The starting design was a 119-residue nanobody modelled against a winged helix-turn-helix domain-containing protein from Providencia.

Target sequence: MTDLPTVQNLMDNIDYNEKESMILLSGNVVYNPLKRTLSREKNVVNLSENESCLLKLLLIKTNSKREVMYEIWEKRGTIVTESSYYKLVRQLRQSFKKVDSMKI

Starting nanobody: QVKLEESGGGLVQAGRSLRLSCAASEHFSNIFIIGWFRQAPGKERESVAVIFIKIEYISYADSVKGRFTISRDNAKKTLYLQMNSLKPEDTAVYYCAARLNSNRPYASWGQGTQVTVSS

A model of the two together, with the target as the first chain:
Amino acid sequence: MTDLPTVQNLMDNIDYNEKESMILLSGNVVYNPLKRTLSREKNVVNLSENESCLLKLLLIKTNSKREVMYEIWEKRGTIVTESSYYKLVRQLRQSFKKVDSMKI
Amino acid sequence: QVKLEESGGGLVQAGRSLRLSCAASEHFSNIFIIGWFRQAPGKERESVAVIFIKIEYISYADSVKGRFTISRDNAKKTLYLQMNSLKPEDTAVYYCAARLNSNRPYASWGQGTQVTVSS
């Protein structure tokens, strides 16, 4: 049993730039870009600056791997390889897995 | 806006299997989240299984873990839900829904396909 709003209502009604600064991603997982957190019910997972930046980029538009590498690293003068990109994607995936596996 | 069409529902005995399909009008590279949702009579719509495409993460509802498997065929732009060991509690209308990689916070929904599991 769940007391949460329907998934359809949550997916349709939350704007990325809304006053609450919260974005429902799926089910009951919420992204807060200001706090750099993923949350599910009472459980909270902190995202690194780069993880949060990646998630924001993915929400805004379709990005190539090269565009992501530019926005996150090269723009700030850091030269990286594709392994850095894949590591960051893995880190974000692990954060989603963590928030999903926490008991409510 | 992506158009979605579900198929594969029907009446099935408990313990048996069904495979649902969802045809999408967009390549999955334009989709951030796509998945299966269901609504049983008199109940709220709930998430069943979803894919976060760009990070290759799959999330299942606890009630279906180990029994249901979500998958996709990128070339056919088709999402699948393999439903094994079906229970009467799985009886619902099953929907496919997707959220695009866009600044708009919206989802596209299919019309739904009925799954009825008899004892």
């Amino acid at each position: 049993m769940t007391d949460l709003p329907t998934v359809q209502n949550l997916m349709d009604n939350i704007d990325y730039n809304e006053k609450e600064s919260m974005i429902l991603l799926s089910g009951n997982v919420v992204y807060n870009p200001l706090k750099r957190t993923l949350s599910r019910e009472k459980n909270v997972v902190n995202l690194s600056e780069n993880e949060s930046c990646l998630l924001k980029l993915l929400l805004i538009k379709t990005n190539s791997k090269r565009e992501v590498m530019y926005e996150i690293w090269e723009k700030r003068g850091t030269i990286v390889t594709e392994s850095s990109y894949y590591k960051l994607v893995r880190q974000l995936r692990q954060s989603f897995k963590k928030v999903d596996s926490m008991k409510i | 806006q992506v158009k979605l069409e579900e198929s594969g529902g029907g009446l099935v005995q408990a313990g048996r299997s069904l495979r649902l399909s969802c045809a999408a009008s967009e390549h999955f590279s334009n989709i951030f989240i796509i998945g299966w949702f269901r609504q049983a009579p008199g109940k709220e719509r709930e998430s069943v299984a979803v894919i976060f495409i760009k990070i290759e993460y799959i999330s299942y509802a606890d009630s279906v873990k180990g029994r249901f498997t979500i998958s996709r065929d990128n070339a056919k732009k088709t999402l699948y839900l393999q439903m094994n060991s079906l229970k009467p509690e799985d009886t619902a209308v099953y929907y496919c829904a997707a959220r695009l990689n866009s600044n708009r916070p919206y989802a596209s929904w299919g019309q739904g396909t009925q799954v009825t599991v008899s004892s």

Residues are numbered sequentially along each chain, not by an antibody scheme. All structures and binding effects described here were computed, and would need experiments to confirm them.

The binder's CDR2 loop lay along a target helix running from V89 to D100, contacting it through F52, I55, Y57 and S59. In CDR1, F32 rested on the target's L55, L58 and L59, and I33 on its L25. CDR3 hydrogen-bonded through N101 and S102 to the backbone of target L58 and L59, while its P105 and A107 reached the target loop carrying D15 and M11. This design was the first baseline, and a variant had to outrank the baseline to replace it.

The first variant carried F32L, replacing the binder ring that lay across target L55, L58 and L59. It was predicted to bind worse. Leucine only grazed target L58, the pose shifted, and binder S59 lost its hydrogen bond to target D100. Although equally at home among hydrocarbons, leucine probably lacked the reach to cover this patch.

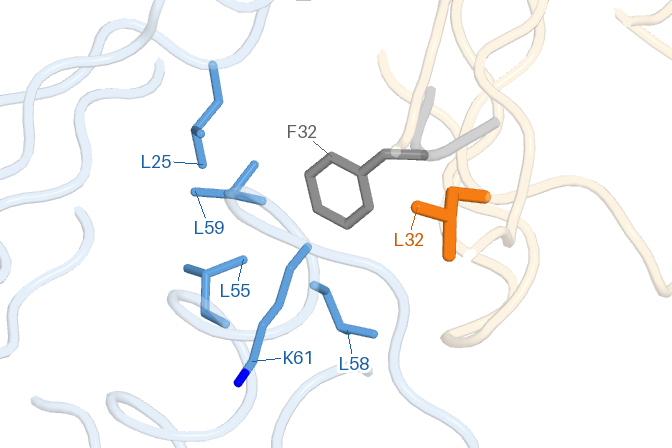
F32L beside target L55, L58 and L59, with the old side chain in gray, the new one in orange and target residues in blue. Here and below, any dashes link polar atoms that lie close in one sampled model; the description keeps to bonds found in a majority of the models.

I55Y changed a CDR2 residue that nestled against target V89, L92 and F96 and hydrogen-bonded through its backbone to R93. The variant ranked far lower. No reliable binding arrangement emerged, so any explanation is tentative, but a long, rigid ring may not fit where compact isoleucine did.

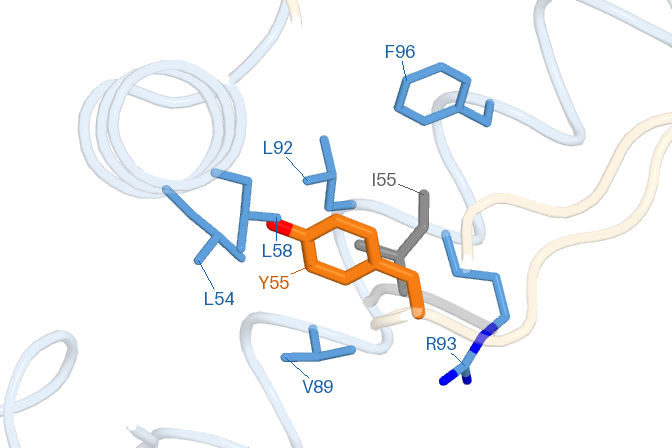
I55Y laid onto the baseline pose, among target V89, L92, R93 and F96.

In CDR3, N101Y replaced an asparagine that hydrogen-bonded to the backbone of target L58 and leaned on K61 and T62. This mutation was predicted to be deleterious. Tyrosine touched the same residues without forming the bond, suggesting that extra surface did not compensate for a well-placed amide.

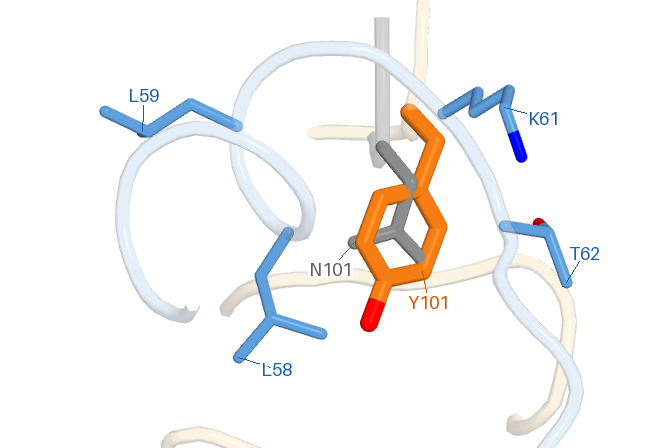
N101Y near target L58, K61 and T62.

The next variant paired S29T with I55W. Binder S29 had only brushed target T62, whereas I55 sat against the helix at V89, L92 and F96. Predicted binding was far worse, and the nanobody could not be placed with confidence. The tyrosine result made the bulky tryptophan the likelier cause, though neither mutation was tested alone.

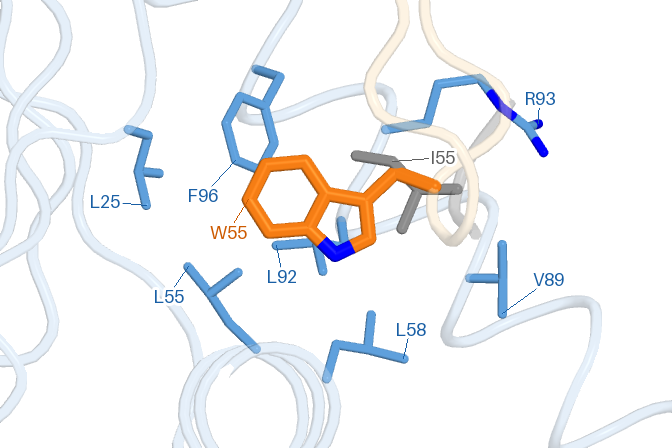
I55W superimposed on the baseline pose, with target V89, L92, R93 and F96.

R99I removed a CDR3 arginine that made glancing contact with target M11, I14, I23 and L24. It was predicted to destabilize the complex. Isoleucine merely skimmed target V7, and such faint contacts did not explain the loss.

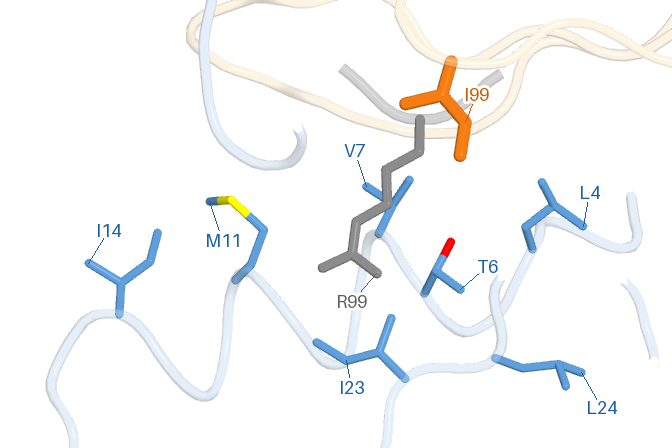
R99I with target V7, M11, I14, I23 and L24.

N103Q lengthened a CDR3 side chain that lightly touched target I60. The mutation was predicted to be neutral. Glutamine found no lasting partner, and although binder N101 gained hydrogen bonding to the backbone of target K61, the baseline stayed in place.

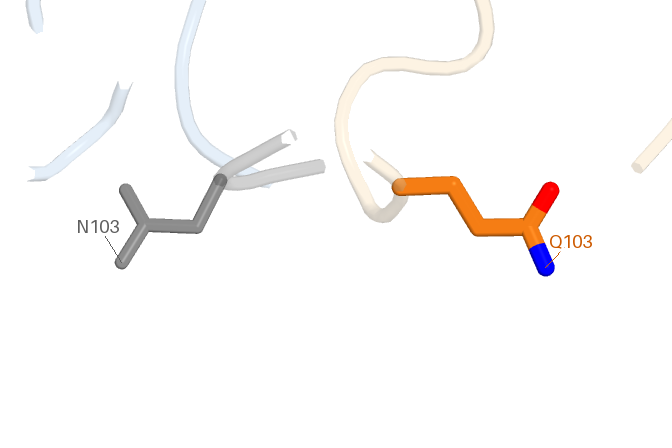
N103Q, with the earlier binder laid onto the new pose and no target residue close enough to draw.

S29Q altered the CDR1 serine at the fringe of target T62. This variant ranked about the same. Glutamine made no consistent contact, as might be expected at a peripheral position, and some packing rearranged elsewhere without net benefit.

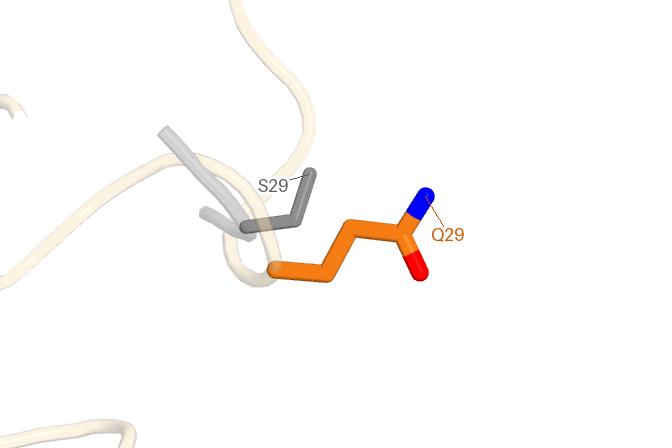
S29Q, with no target residue near enough to show.

N101W put a large ring in place of the binder asparagine that bonded to target L58 and touched K61 and T62. It ranked lower. Tryptophan engaged only target T62, through packing and a backbone hydrogen bond. The pose shifted, separating binder F32 from target L55 and bringing binder K65 near the similarly positive target R40. As with tyrosine, an aromatic ring seemed a poor exchange for the bond to L58.

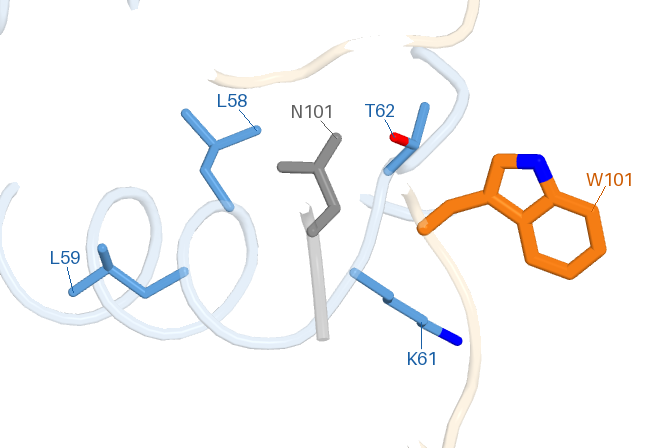
N101W beside target L58, L59, K61 and T62.

S29N and P105H were introduced together, at binder positions that had grazed target T62 and rested on D15, respectively. Predicted binding was essentially unchanged. The asparagine had no persistent contact, and the histidine only brushed target D12 and D15. The proline's packing therefore appeared dispensable.

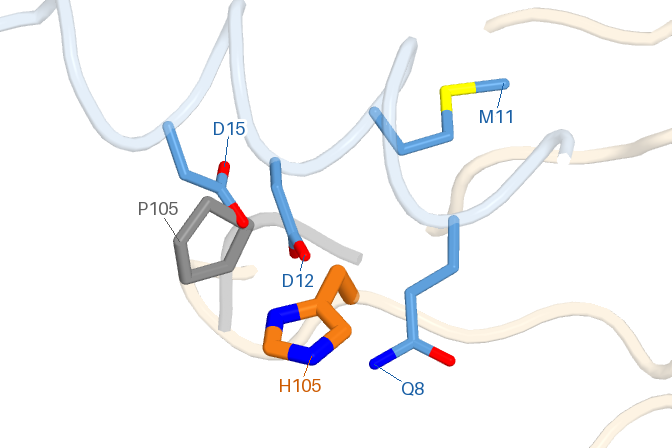
P105H near target D12 and D15, with the earlier binder laid onto the new pose.

Y57E replaced the CDR2 tyrosine that lay against target R93, F96, K97 and D100 and hydrogen-bonded to D100. It was predicted to be strongly deleterious, and no dependable pose was found. Glutamate might seem a good partner for the arginine and lysine, but it probably sacrificed ring packing while placing negative charge near the aspartate.

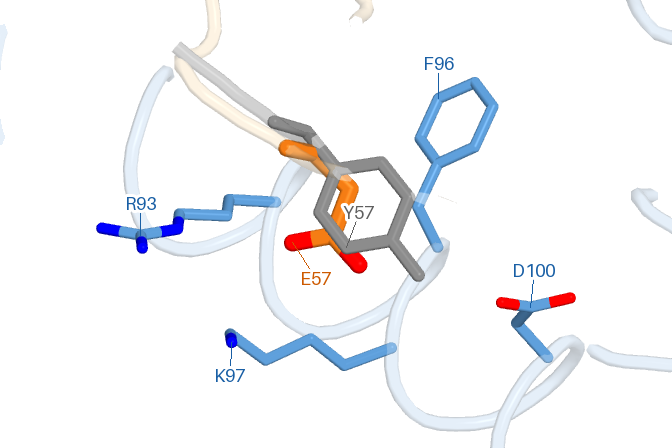
Y57E with target R93, F96, K97 and D100.

Y57R put a positive charge at the same binder position, facing the target helix from R93 to D100. This variant was predicted to bind far worse, again without a trustworthy pose. Arginine could in principle pair with target D100, but R93 and K97 might repel it. Losses with both charges pointed to the missing tyrosine as the common cause.

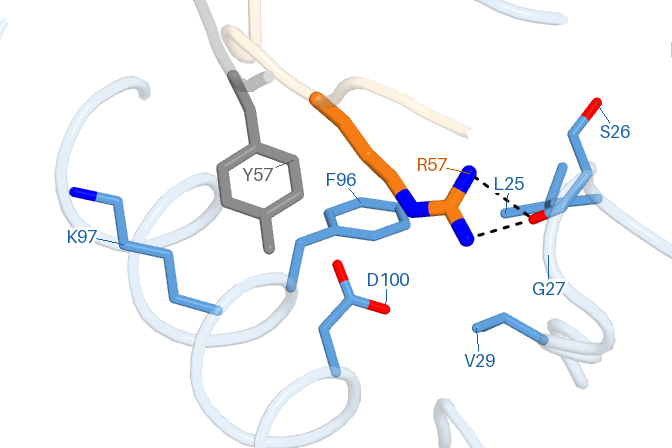
Y57R near target F96, K97 and D100.

I55T exchanged the binder isoleucine on target V89, L92 and F96 for another beta-branched residue. The change was predicted to destabilize the complex severely, and the binding geometry became uncertain. Threonine is smaller and more polar, so together with the aromatic substitutions it suggested that this site required both hydrophobicity and a close fit.

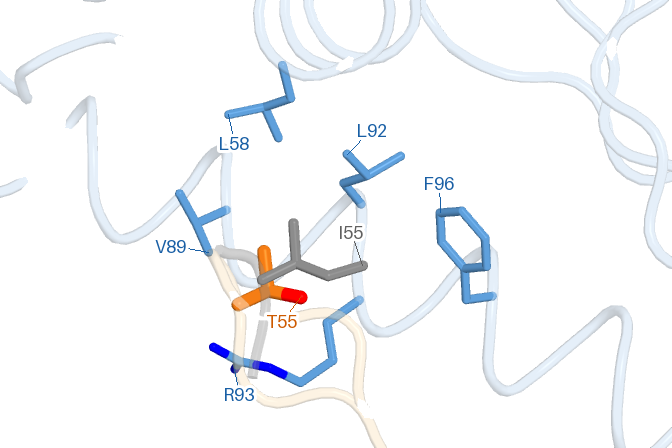
I55T laid onto the baseline pose, beside target V89, L92 and F96.

S29N was then tested alone, at the binder serine that skimmed target T62. It was predicted to be neutral. Like glutamine, asparagine formed no regular contact, and the starting design remained the baseline.

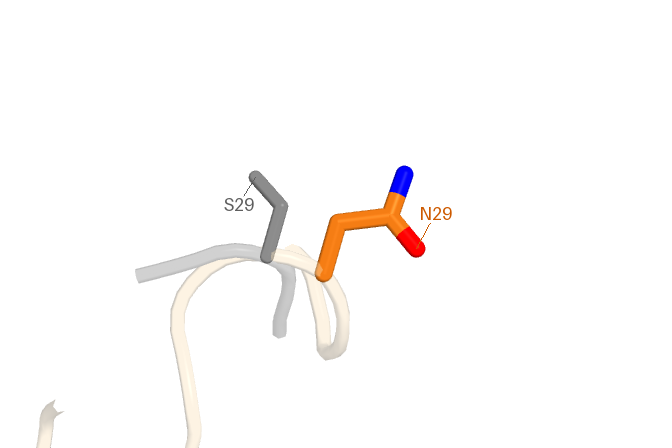
S29N, with no target residue within drawing range.

F52Y added a hydroxyl to the CDR2 ring that sat against target L25 and F96. The variant was predicted to bind far better and became the baseline. Tyrosine kept both contacts and hydrogen-bonded to target S26 as the pose shifted. Adding a polar group without surrendering the ring plausibly helped, although the new bond could not be separated from the repositioning.

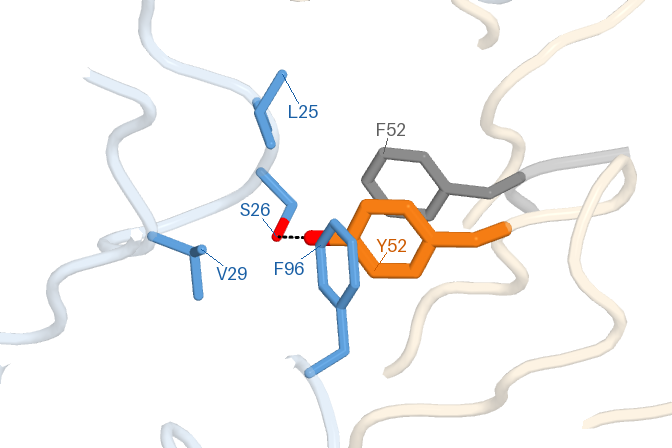
F52Y with target L25, S26 and F96.

On this background, S29Y was combined with N101L. Binder S29 had originally grazed target T62, and N101 now rested only on K61. The pair ranked about level with the baseline and was not kept. The new tyrosine lay against target T62 and bonded to it through its backbone, while leucine touched K61 and T62. These added contacts brought no net gain, though opposing effects could have cancelled.

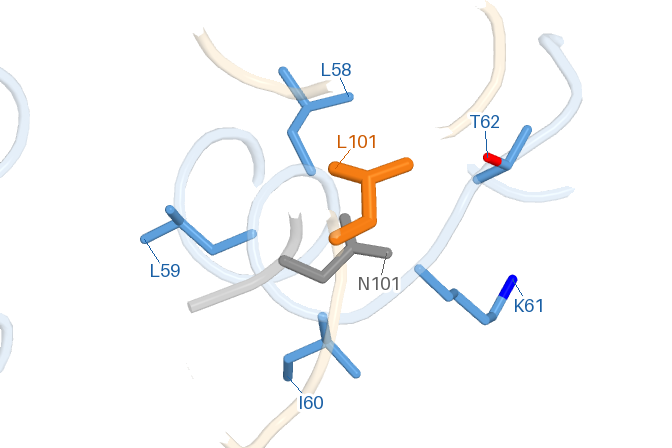
N101L near target L58, K61 and T62.

Y57D substituted aspartate for the binder tyrosine still covering target R93, F96 and K97 and bonding to D100. It ranked far lower, with no convincing pose. A short acid presumably could neither cover the helix nor sit comfortably beside target D100.

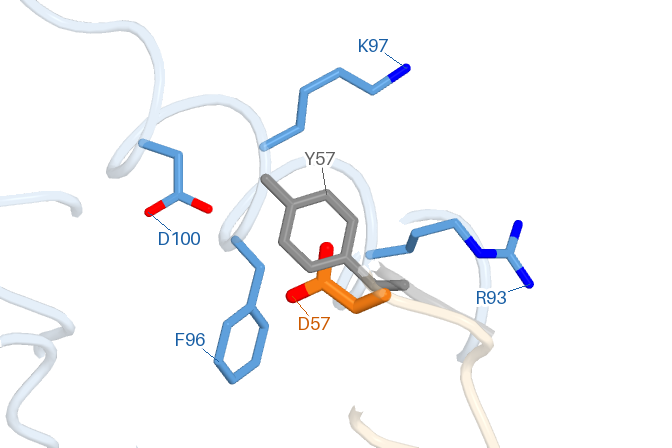
Y57D overlaid on the baseline pose, with target R93, F96, K97 and D100.

K54D reversed the charge of a CDR2 residue that leaned on target L58. The mutation was predicted to be beneficial and joined F52Y in the baseline. Aspartate still touched L58, but the pose shifted, and binder N30 and N101 gained hydrogen bonds to target T62 and the L58 backbone, respectively. The aspartate formed no salt bridge, so its benefit may have been indirect.

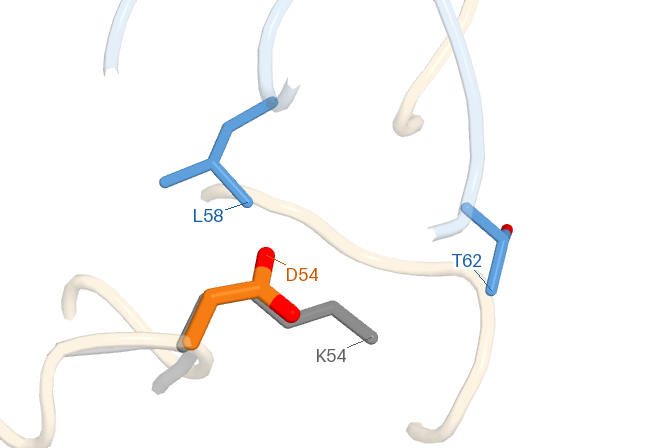
K54D beside target L58 and T62.

N103L and P105G changed CDR3 together. In the baseline, binder N103 shared a backbone hydrogen bond with target I60, and P105 rested on target I14. The pair was predicted to stabilize the complex, and both were carried forward. Leucine settled among target Y16, I23, L59 and I60 and paired its backbone with that of Y16, while glycine made a backbone bond with target I14. Elsewhere, binder F32 and R99 gained contact with target L10, and binder S47 replaced Y52 as the hydrogen-bond partner of target S26. Leucine probably filled a hydrophobic patch, and glycine offered the backbone NH that proline lacks, but their separate contributions were unresolved.

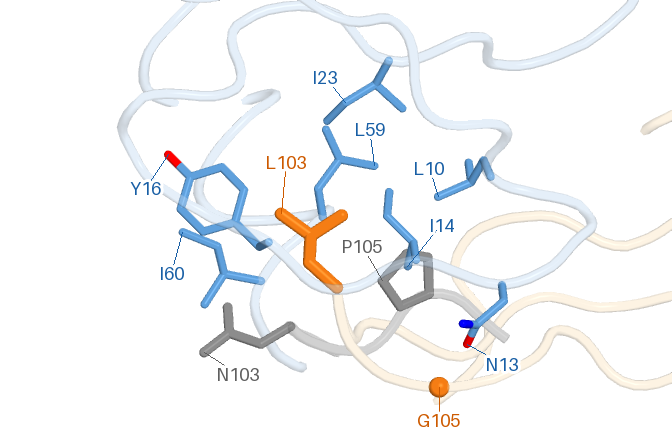
N103L and P105G among target I14, Y16, I23, L59 and I60.

L103V shortened the binder leucine that contacted target Y16, I23, L59 and I60. This variant was predicted to bind worse and was dropped. Valine made backbone bonds with target Y16 and I60 but packed against I60 alone, and binder G105 lost its bond to target I14. The bond from binder Y52 to target S26 returned without rescuing the variant. Leucine's extra reach appeared to matter.

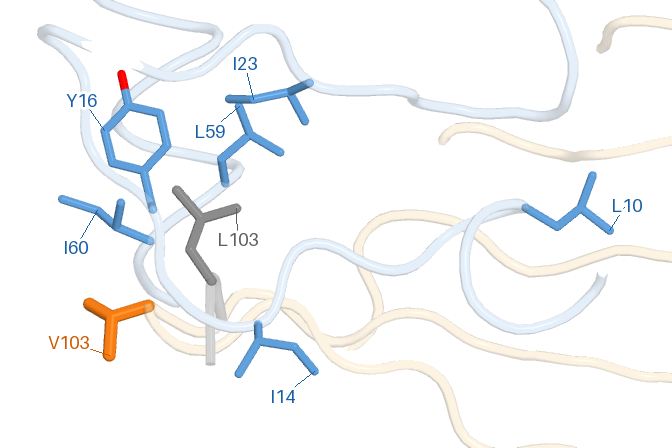
L103V with target I14, Y16, I23, L59 and I60.

The best design overall carried F52Y, K54D, N103L and P105G. It ranked far higher than the start, and its interface was predicted with confidence.

Final nanobody: QVKLEESGGGLVQAGRSLRLSCAASEHFSNIFIIGWFRQAPGKERESVAVIYIDIEYISYADSVKGRFTISRDNAKKTLYLQMNSLKPEDTAVYYCAARLNSLRGYASWGQGTQVTVSS

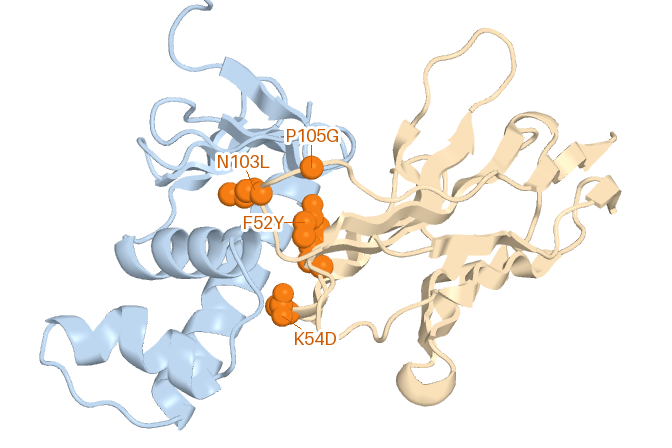
The whole final complex, with the target in pale blue, the binder in pale orange and the mutated side chains as orange spheres.

For this target, the predictions favored closely fitted hydrophobic side chains bordered by hydrogen bonds. On the binder, that meant aromatic F32 over the target's leucine patch, compact I55 against V89, L92 and F96, and Y57 along the helix with a bond to D100. Tyrosine was preferred to phenylalanine at binder position 52, although its bond to target S26 did not persist, and aspartate was preferred to lysine at 54. In CDR3, the favored combination was L103, long enough to reach target Y16 and I23, with G105 pairing against the target backbone.

The predictions argued against shrinking binder positions 32 or 103, making 55 aromatic or polar, placing a charge at 57, putting an aromatic ring at 101, or trading R99 for isoleucine. Polar swaps at binder position 29 were tolerated but offered no predicted gain.